Q: The target is a carboxypeptidase-like protein from Hoylesella shahii, possibly a single domain of it.

Target sequence: MLLAGLFLVIGTALADDRFSGVVTASDTGEPIVGATVKVVGTTLGTVTDLDGKFFIDAPDGAKLEISYVGMTSKTLKAAKQMNIKLEPNSKVLEEVGVMGYGNFIEYGC

Starting nanobody: QVQLQESGGGLVQAGGSLRLSCAASGRDFSTYIMGWYRQAPGKEREFVATIDIIGNTYYADSVKGRFTISRDNAKNTVYLQMNSLKPEDTAVYYCAADRQYNLYNPGDEKYYKYWGQGTQVTVSS

Here is the predicted structure of the unmutated complex.
């Protein structure tokens, strides 16, 4: 009774700021603001800040998909202090989802 | 860990305004996505507004045009400016925070880990 609820809540994979990184454009070296960092296989994620930095809590062994409009997405294993460089997608600027809201997100209420 | 405390609630006449504040204690406030939720008596808690770490905002349809969420990272505070208040806005208002959220539904409350205790807003007709 108590033990099951307590141990499930302590499920530890939810530790704050376990993984972090910086996302930059490979061609300019400039930080990419508002890049999507998604935990593969889930709807959970975050975005990069004005310095291209992100913080995300994911289980050990999780993969992160980093994407930005006009850039080729990268998928890598989550780690501390990642340095991620995205390359321009010279073939097509392709938006997945609804346009005008940065990465994949439009919602109603 | 972050701890959240709401303030600014009270009694106001319909058509009036209130500004709610949510003070955050703990580290790295600027890295948190912040949101406001509300719960009226006998109803489920519902999404009001969210602001992400780069300032993008999202609102429930019922409050668009009347409420404005904002943040002040220097003061570790998020605000909800509520204008043109209606009796149906009467509720306990809760502040919420996390570093990650549902990318396809920013109002999905189940992904917010940290919550304040709430502040009562009562709008009289």
């Amino acid at each position: 009774m108590l033990l099951a609820g307590l141990f499930l809540v302590i499920g530890t994979a939810l530790a704050d700021d376990r993984f972090s990184g910086v996302v930059t454009a490979s061609d300019t070296g400039e930080p990419i603001v508002g890049a999507t960092v998604k935990v593969v296989g889930t709807t959970l994620g975050t975005v990069t800040d004005l310095d291209g930095k992100f913080f995300i809590d994911a289980p050990d062994g999780a993969k992160l998909e980093i994407s930005y409009v006009g850039m080729t997405s990268k998928t890598l294993k989550a780690a501390k202090q990642m340095n991620i460089k995205l390359e321009p997608n010279s073939k097509v600027l392709e938006e997945v989802g609804v346009m005008g809201y940065g990465n994949f997100i439009e919602y109603g209420c | 860990q972050v701890q959240l405390q709401e303030s600014g609630g009270g009694l106001v006449q319909a058509g009036g305004s209130l500004r709610l504040s949510c003070a955050a204690s703990g580290r790295d406030f600027s890295t948190y996505i912040m949101g406001w939720y509300r719960q009226a008596p006998g109803k489920e808690r519902e999404f009001v507004a969210t602001i992400d770490i780069i300032g993008n905002t999202y609102y429930a349809d019922s409050v668009k045009g009347r409420f404005t969420i904002s943040r002040d990272n220097a003061k570790n505070t998020v605000y909800l400016q509520m204008n043109s208040l209606k009796p149906e806005d009467t509720a306990v208002y809760y502040c919420a925070a996390d570093r990650q959220y549902n990318l396809y539904n920013p109002g999905d409350e189940k992904y917010y880990k940290y919550w304040g205790q709430g502040t009562q807003v009562t709008v009289s007709s």

A: Every structure here is modeled, and every verdict on binding is a prediction from that model, not a measurement.

Q: The first trial changes the binder's CDR1 loop with Thr31Arg. How does it fare?

A: It ranks about the same as the start, so threonine stays. Both side chains rest against target Phe55, and the longer, positively charged arginine finds no additional partner.

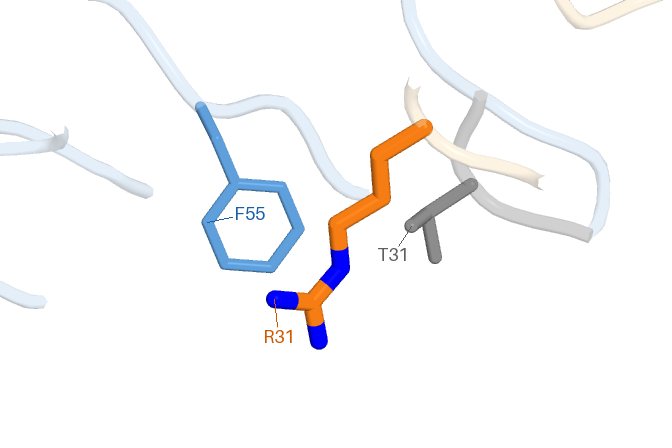
Thr31Arg beside target Phe55, with the old side chain in gray, the new one in orange and the target in blue. Each close-up shows one of several predicted models, with close polar atoms joined by dashes; a bond that most other predictions lack is treated as absent in the text.

Q: What about Tyr32His in CDR1, with Ile53Val and Ile54Lys in CDR2?

A: That combination ranks worse and is dropped. Binder position 32 has no stable target contact before or after. The shorter Val53 keeps target Val47 but loses Asp49, while Lys54 touches target Gly34 instead of Asp49, despite a charge that could pair with the aspartate. The binder also shifts on the target, and no single change can be blamed.

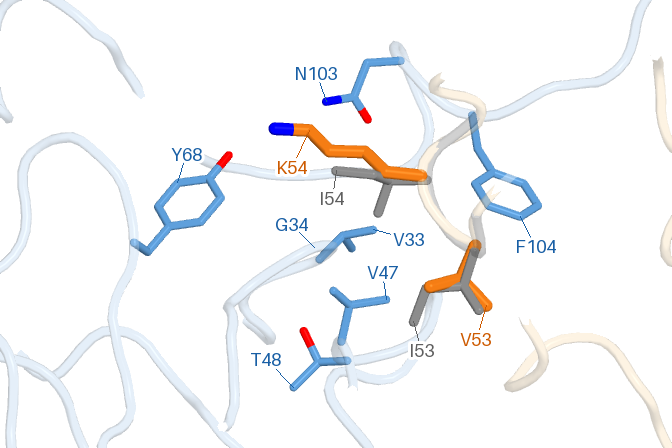
Ile54Lys and Ile53Val, with target residues including Val33, Gly34 and Val47.

Q: And Gln100Leu, in CDR3?

A: It is superior by the score and becomes the running best. Glutamine lies against target Leu44, Ile56 and Asp57 and hydrogen-bonds to the Asp57 backbone. Leucine gives up that bond, keeps those neighbors and adds target Gly45. Nearby, binder Arg99 trades a backbone hydrogen bond with target Thr46 for a salt bridge to Asp57, while binder Tyr101 and Leu103 settle against that threonine. A nonpolar side chain probably suits the greasy target pair Leu44 and Ile56 better than an amide does.

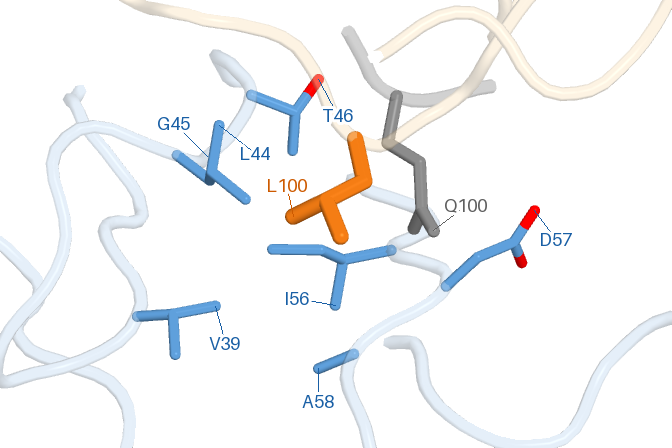
Gln100Leu among target Leu44, Gly45, Ile56 and Asp57.

Q: How does Tyr111Trp, further along CDR3, compare?

A: It comes out roughly level with the running best and is not kept. Either ring leans on target Leu44, and the larger one reaches nothing new.

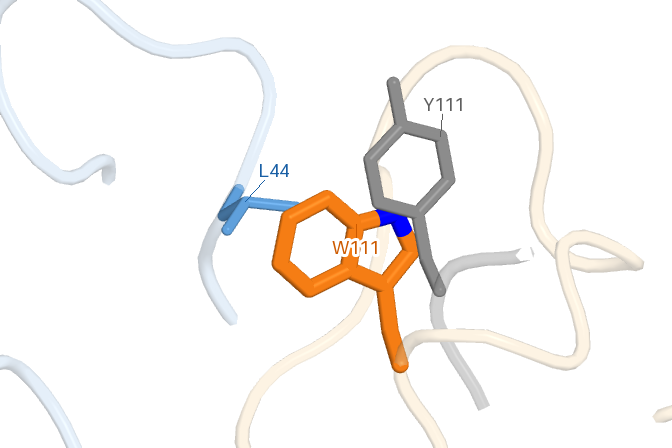
Tyr111Trp next to target Leu44.

Q: What does Tyr101Met do in the same loop?

A: The design ranks worse, so tyrosine remains. The main-chain hydrogen bond to target Gly45 survives, but methionine lacks tyrosine's packing against target Gly45 and Thr46. Binder Leu103 also loses touch with that threonine, although binder Lys113 gains a salt bridge to target Asp57. A flexible chain may cover this strand less well than tyrosine does.

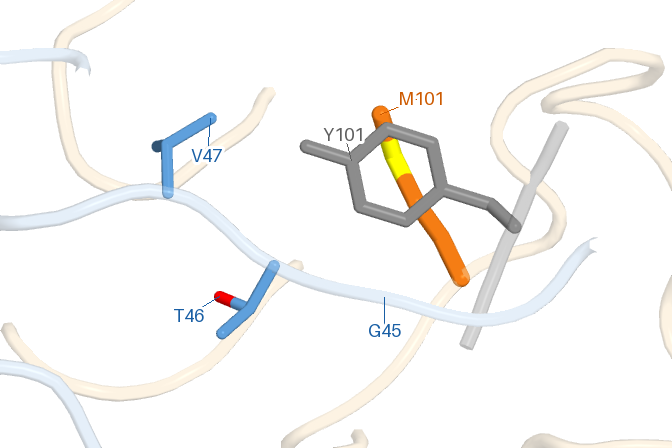
Tyr101Met alongside target Gly45, Thr46 and Val47.

Q: Suppose Thr31Arg comes with Ile53Val and Ile54Leu, across CDR1 and CDR2?

A: The result is inferior by the score and is set aside. Arg31 stays on target Phe55, Val53 loses target Asp49, and Leu54 spreads from target Asp49 onto Val33, Val47 and Leu50. In CDR3, Arg99 leaves target Phe55, Tyr101 leaves target Thr46, and Asp98 is no longer near the like charge of target Asp57. The lost packing may outweigh the gains, but the changes are not separated here.

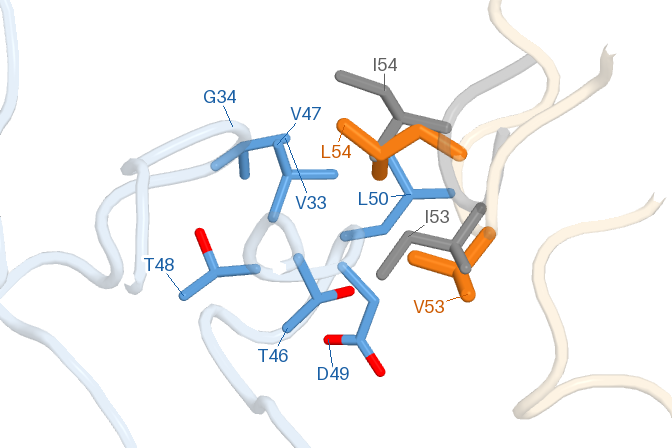
Ile54Leu and Ile53Val near target Val33, Val47, Asp49 and Leu50.

Q: Back in CDR3, what comes of Arg99Phe?

A: It ranks far worse, and arginine stays. In the running best, Arg99 forms a salt bridge with target Asp57, hydrogen-bonds to the backbone of target Asp16 and lies against target Phe55. A phenyl ring can supply neither polar interaction, which plausibly matters on this acidic patch. The variant cannot be placed reliably, so its own contacts are unknown.

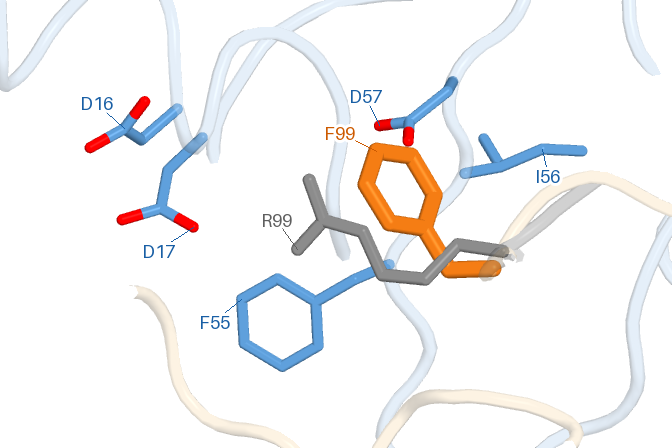
Arg99Phe overlaid near target Asp16, Asp17, Phe55 and Asp57.

Q: And Leu103Trp, also in CDR3?

A: This is far inferior by the score and is discarded. Leucine nestles against target Lys38, Leu44, Gly45 and Thr46, while its backbone hydrogen-bonds to that of target Thr43. Tryptophan may be too bulky for the spot, though there is no trustworthy model of the variant complex to confirm it.

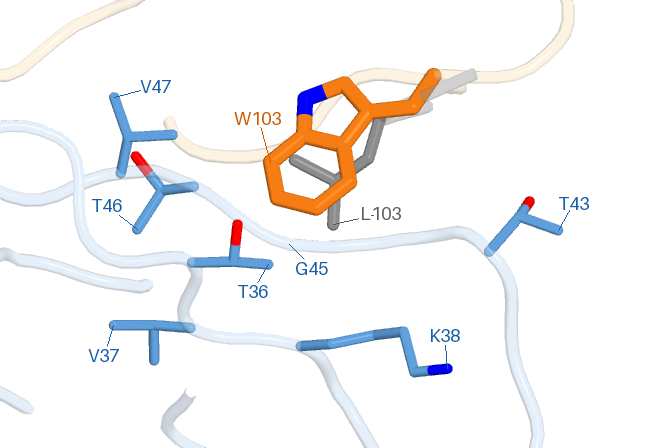
Leu103Trp overlaid near target Lys38, Thr43, Gly45 and Thr46.

Q: What happens when Ile53Val and Ile54Leu in CDR2 join Asp98Gly in CDR3?

A: Together they rank better, and all three enter the running best. Val53 keeps target Asp49 but loses Val47, while Leu54 keeps target Asp49 and adds the hydrophobic Val33 and Leu50. Binder Asp98 sits close to the likewise negative target Asp57, whereas glycine has no charge and makes no lasting contact. Since the same CDR2 pair ranks worse alongside Thr31Arg, relief of that repulsion is a likely contributor, although Asp98Gly is never tried alone.

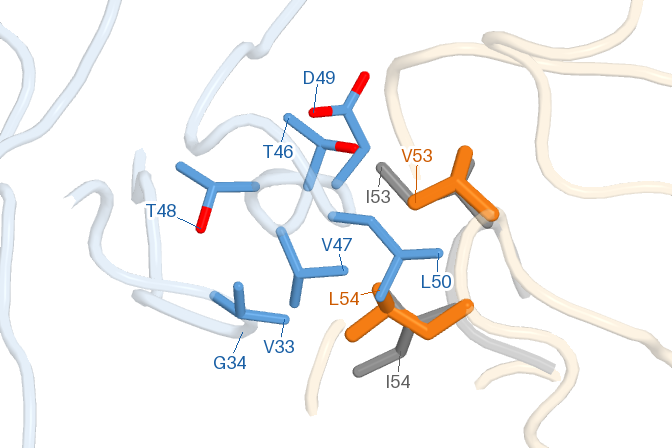
Ile54Leu and Ile53Val with target Val33, Val47, Asp49 and Leu50.

Q: The next trial touches each CDR, with Thr31Asn, Leu54Phe and Arg99His. Where does it land?

A: It ranks far worse, and none of it is carried forward. The binder's placement becomes too uncertain to read contacts from. At stake are Thr31 on target Phe55, Leu54 on its hydrophobic patch, and the Arg99 salt bridge, now made with target Asp17. Shorter, mostly uncharged histidine is a reasonable suspect, but the other changes may share the blame.

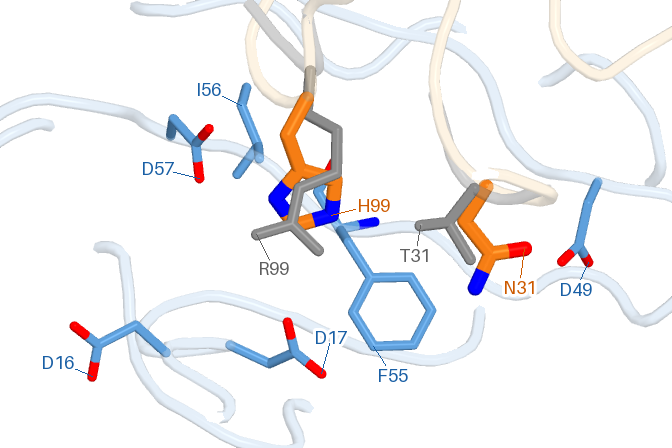
Arg99His and Thr31Asn overlaid near target Asp17, Asp49, Phe55 and Asp57.

Q: How about Leu103Tyr in CDR3?

A: By the score it is far inferior, so leucine is retained. Tyrosine holds the backbone hydrogen bond to target Thr43 but abandons leucine's packing partners and touches target Phe104 instead. Binder Val53 and Leu54 gain target Val47, and binder Asn102 gains target Leu44, without making up the difference. Taken with tryptophan, this suggests that large aromatics fit poorly here.

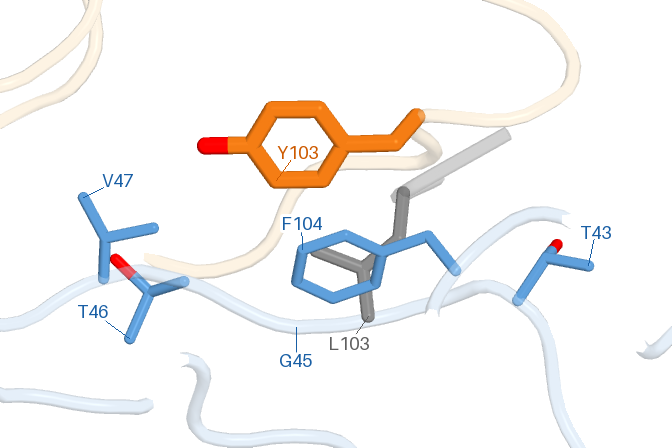
Leu103Tyr with target Thr43, Gly45, Thr46 and Phe104.

Q: What of Thr31Phe in CDR1, plus Tyr104Asp and Tyr111Phe in CDR3?

A: The ranking hardly moves, and the running best stands. Phe31 extends from target Phe55 to Asp49, Lys53 and Phe54. Binder Asp104 still meets target Thr43, and Phe111 still meets target Leu44. Either the wider contact adds little, or gains and losses cancel.

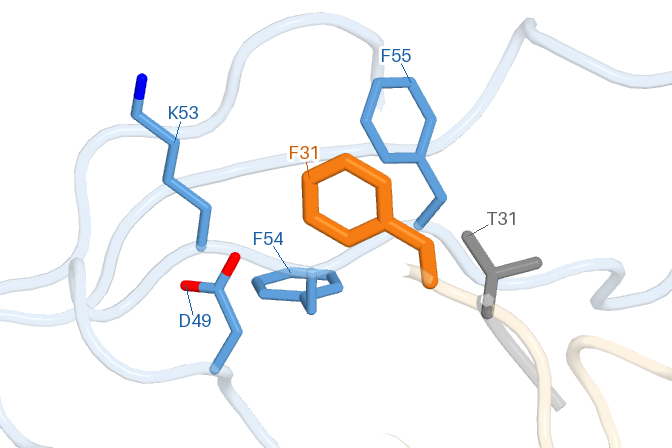
Thr31Phe among target Asp49, Lys53, Phe54 and Phe55.

Q: How does Arg99Val in CDR3 turn out?

A: It ranks far worse and is rejected. Valine touches target Arg18, Phe55, Ile56 and Asp57, but the salt bridge to target Asp17 is gone. New hydrogen bonds from binder Tyr32 and Tyr114 to target Arg18 do not compensate. As with the other replacements here, losing a long, positive side chain is the likely cost.

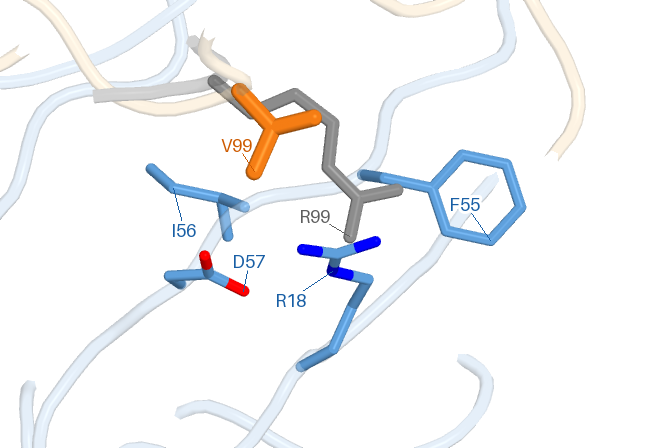
Arg99Val beside target Arg18, Phe55, Ile56 and Asp57.

Q: And Ile33Met, in CDR1?

A: That one ranks better, making it the running best. Neither residue has a persistent contact with the target, and the only other difference is that binder Tyr101 stops packing against target Gly45. The contacts do not explain the gain.

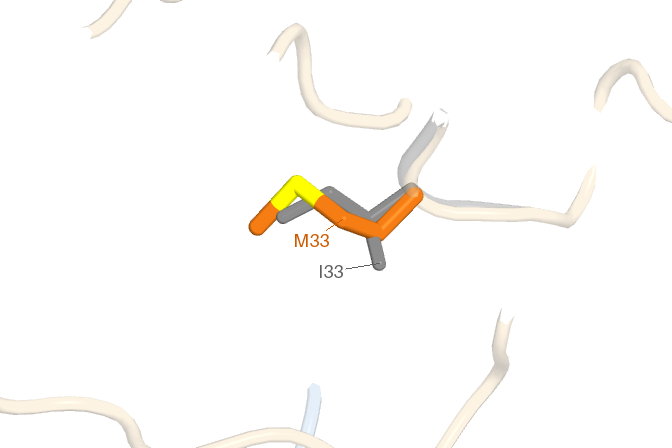
Ile33Met, with no target residue near enough to be drawn.

Q: What follows from Thr31Val in the same loop?

A: It is inferior by the score, so threonine is kept. Valine, with a methyl in place of the hydroxyl, still touches target Phe55, but the binder shifts and its Leu100 picks up target Gly45. Why that costs anything is unclear, since arginine also lacks the hydroxyl and is tolerated in the starting design.

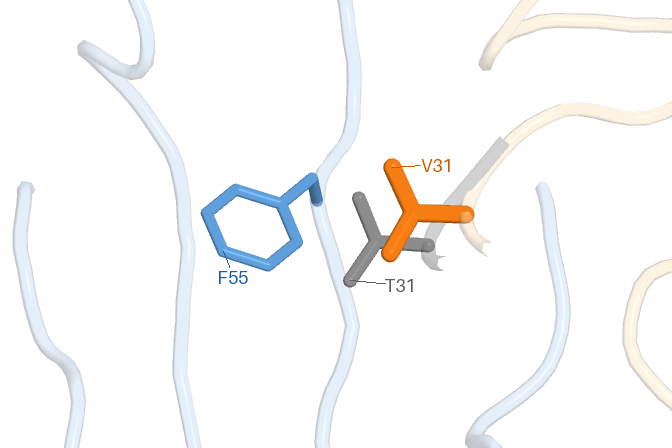
Thr31Val against target Phe55.

Q: What about Tyr101Phe in CDR3?

A: It ranks worse and is not adopted. Phenylalanine preserves both the backbone hydrogen bond to target Gly45 and the packing against target Thr46. With methionine also falling short, tyrosine's hydroxyl may matter, but the contacts reveal no role for it.

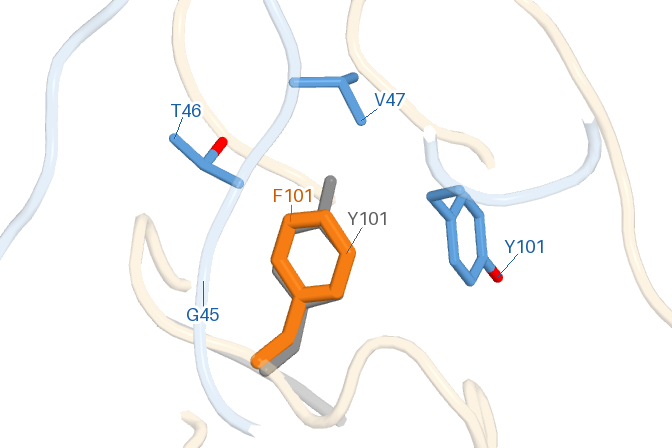
The binder's Tyr101Phe with target Gly45, Thr46, Val47 and the target's own Tyr101.

Q: Which design is best overall?

A: The one carrying Ile33Met, Ile53Val, Ile54Leu, Asp98Gly and Gln100Leu. It ranks far better than the start, and its interface is predicted with confidence.

Final nanobody: QVQLQESGGGLVQAGGSLRLSCAASGRDFSTYMMGWYRQAPGKEREFVATIDVLGNTYYADSVKGRFTISRDNAKNTVYLQMNSLKPEDTAVYYCAAGRLYNLYNPGDEKYYKYWGQGTQVTVSS

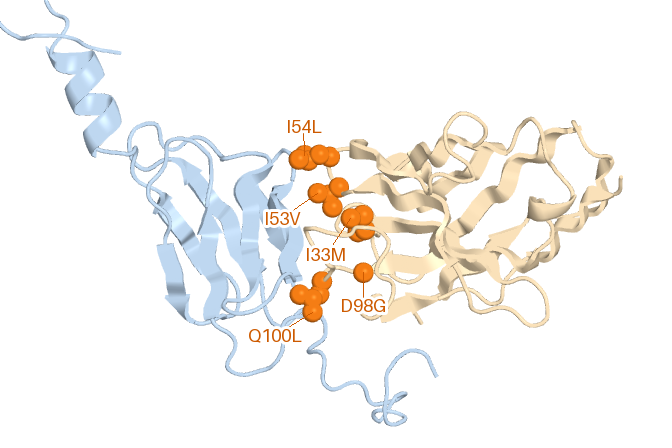
The whole final complex, with the target in pale blue, the binder in pale orange and side chains that differ from the start as orange spheres.

Q: So what does this target want from a binder?

A: The predictions favor an interface carried by CDR3, with the backbones of binder Tyr101 and Leu103 hydrogen-bonded to target Gly45 and Thr43. They favor a long, positive arginine at 99 for target Asp17 and Asp57, a nonpolar leucine at 100 against target Leu44 and Ile56, tyrosine at 101, and an aliphatic leucine at 103. At the edges, binder Arg27 and Lys113 form modeled salt bridges with target Asp17 and Asp16, respectively.

Binder Val53, Leu54 and Gly98 are favored as a set, which reaches target Val33 and Leu50 and removes a negative charge near target Asp57. Binder Met33 helps for no visible reason, while bigger side chains at 31 and 111 show no clear benefit. The predictions argue against valine at binder position 31, against methionine or phenylalanine at 101, and most strongly against replacing Arg99 or putting a large aromatic at 103.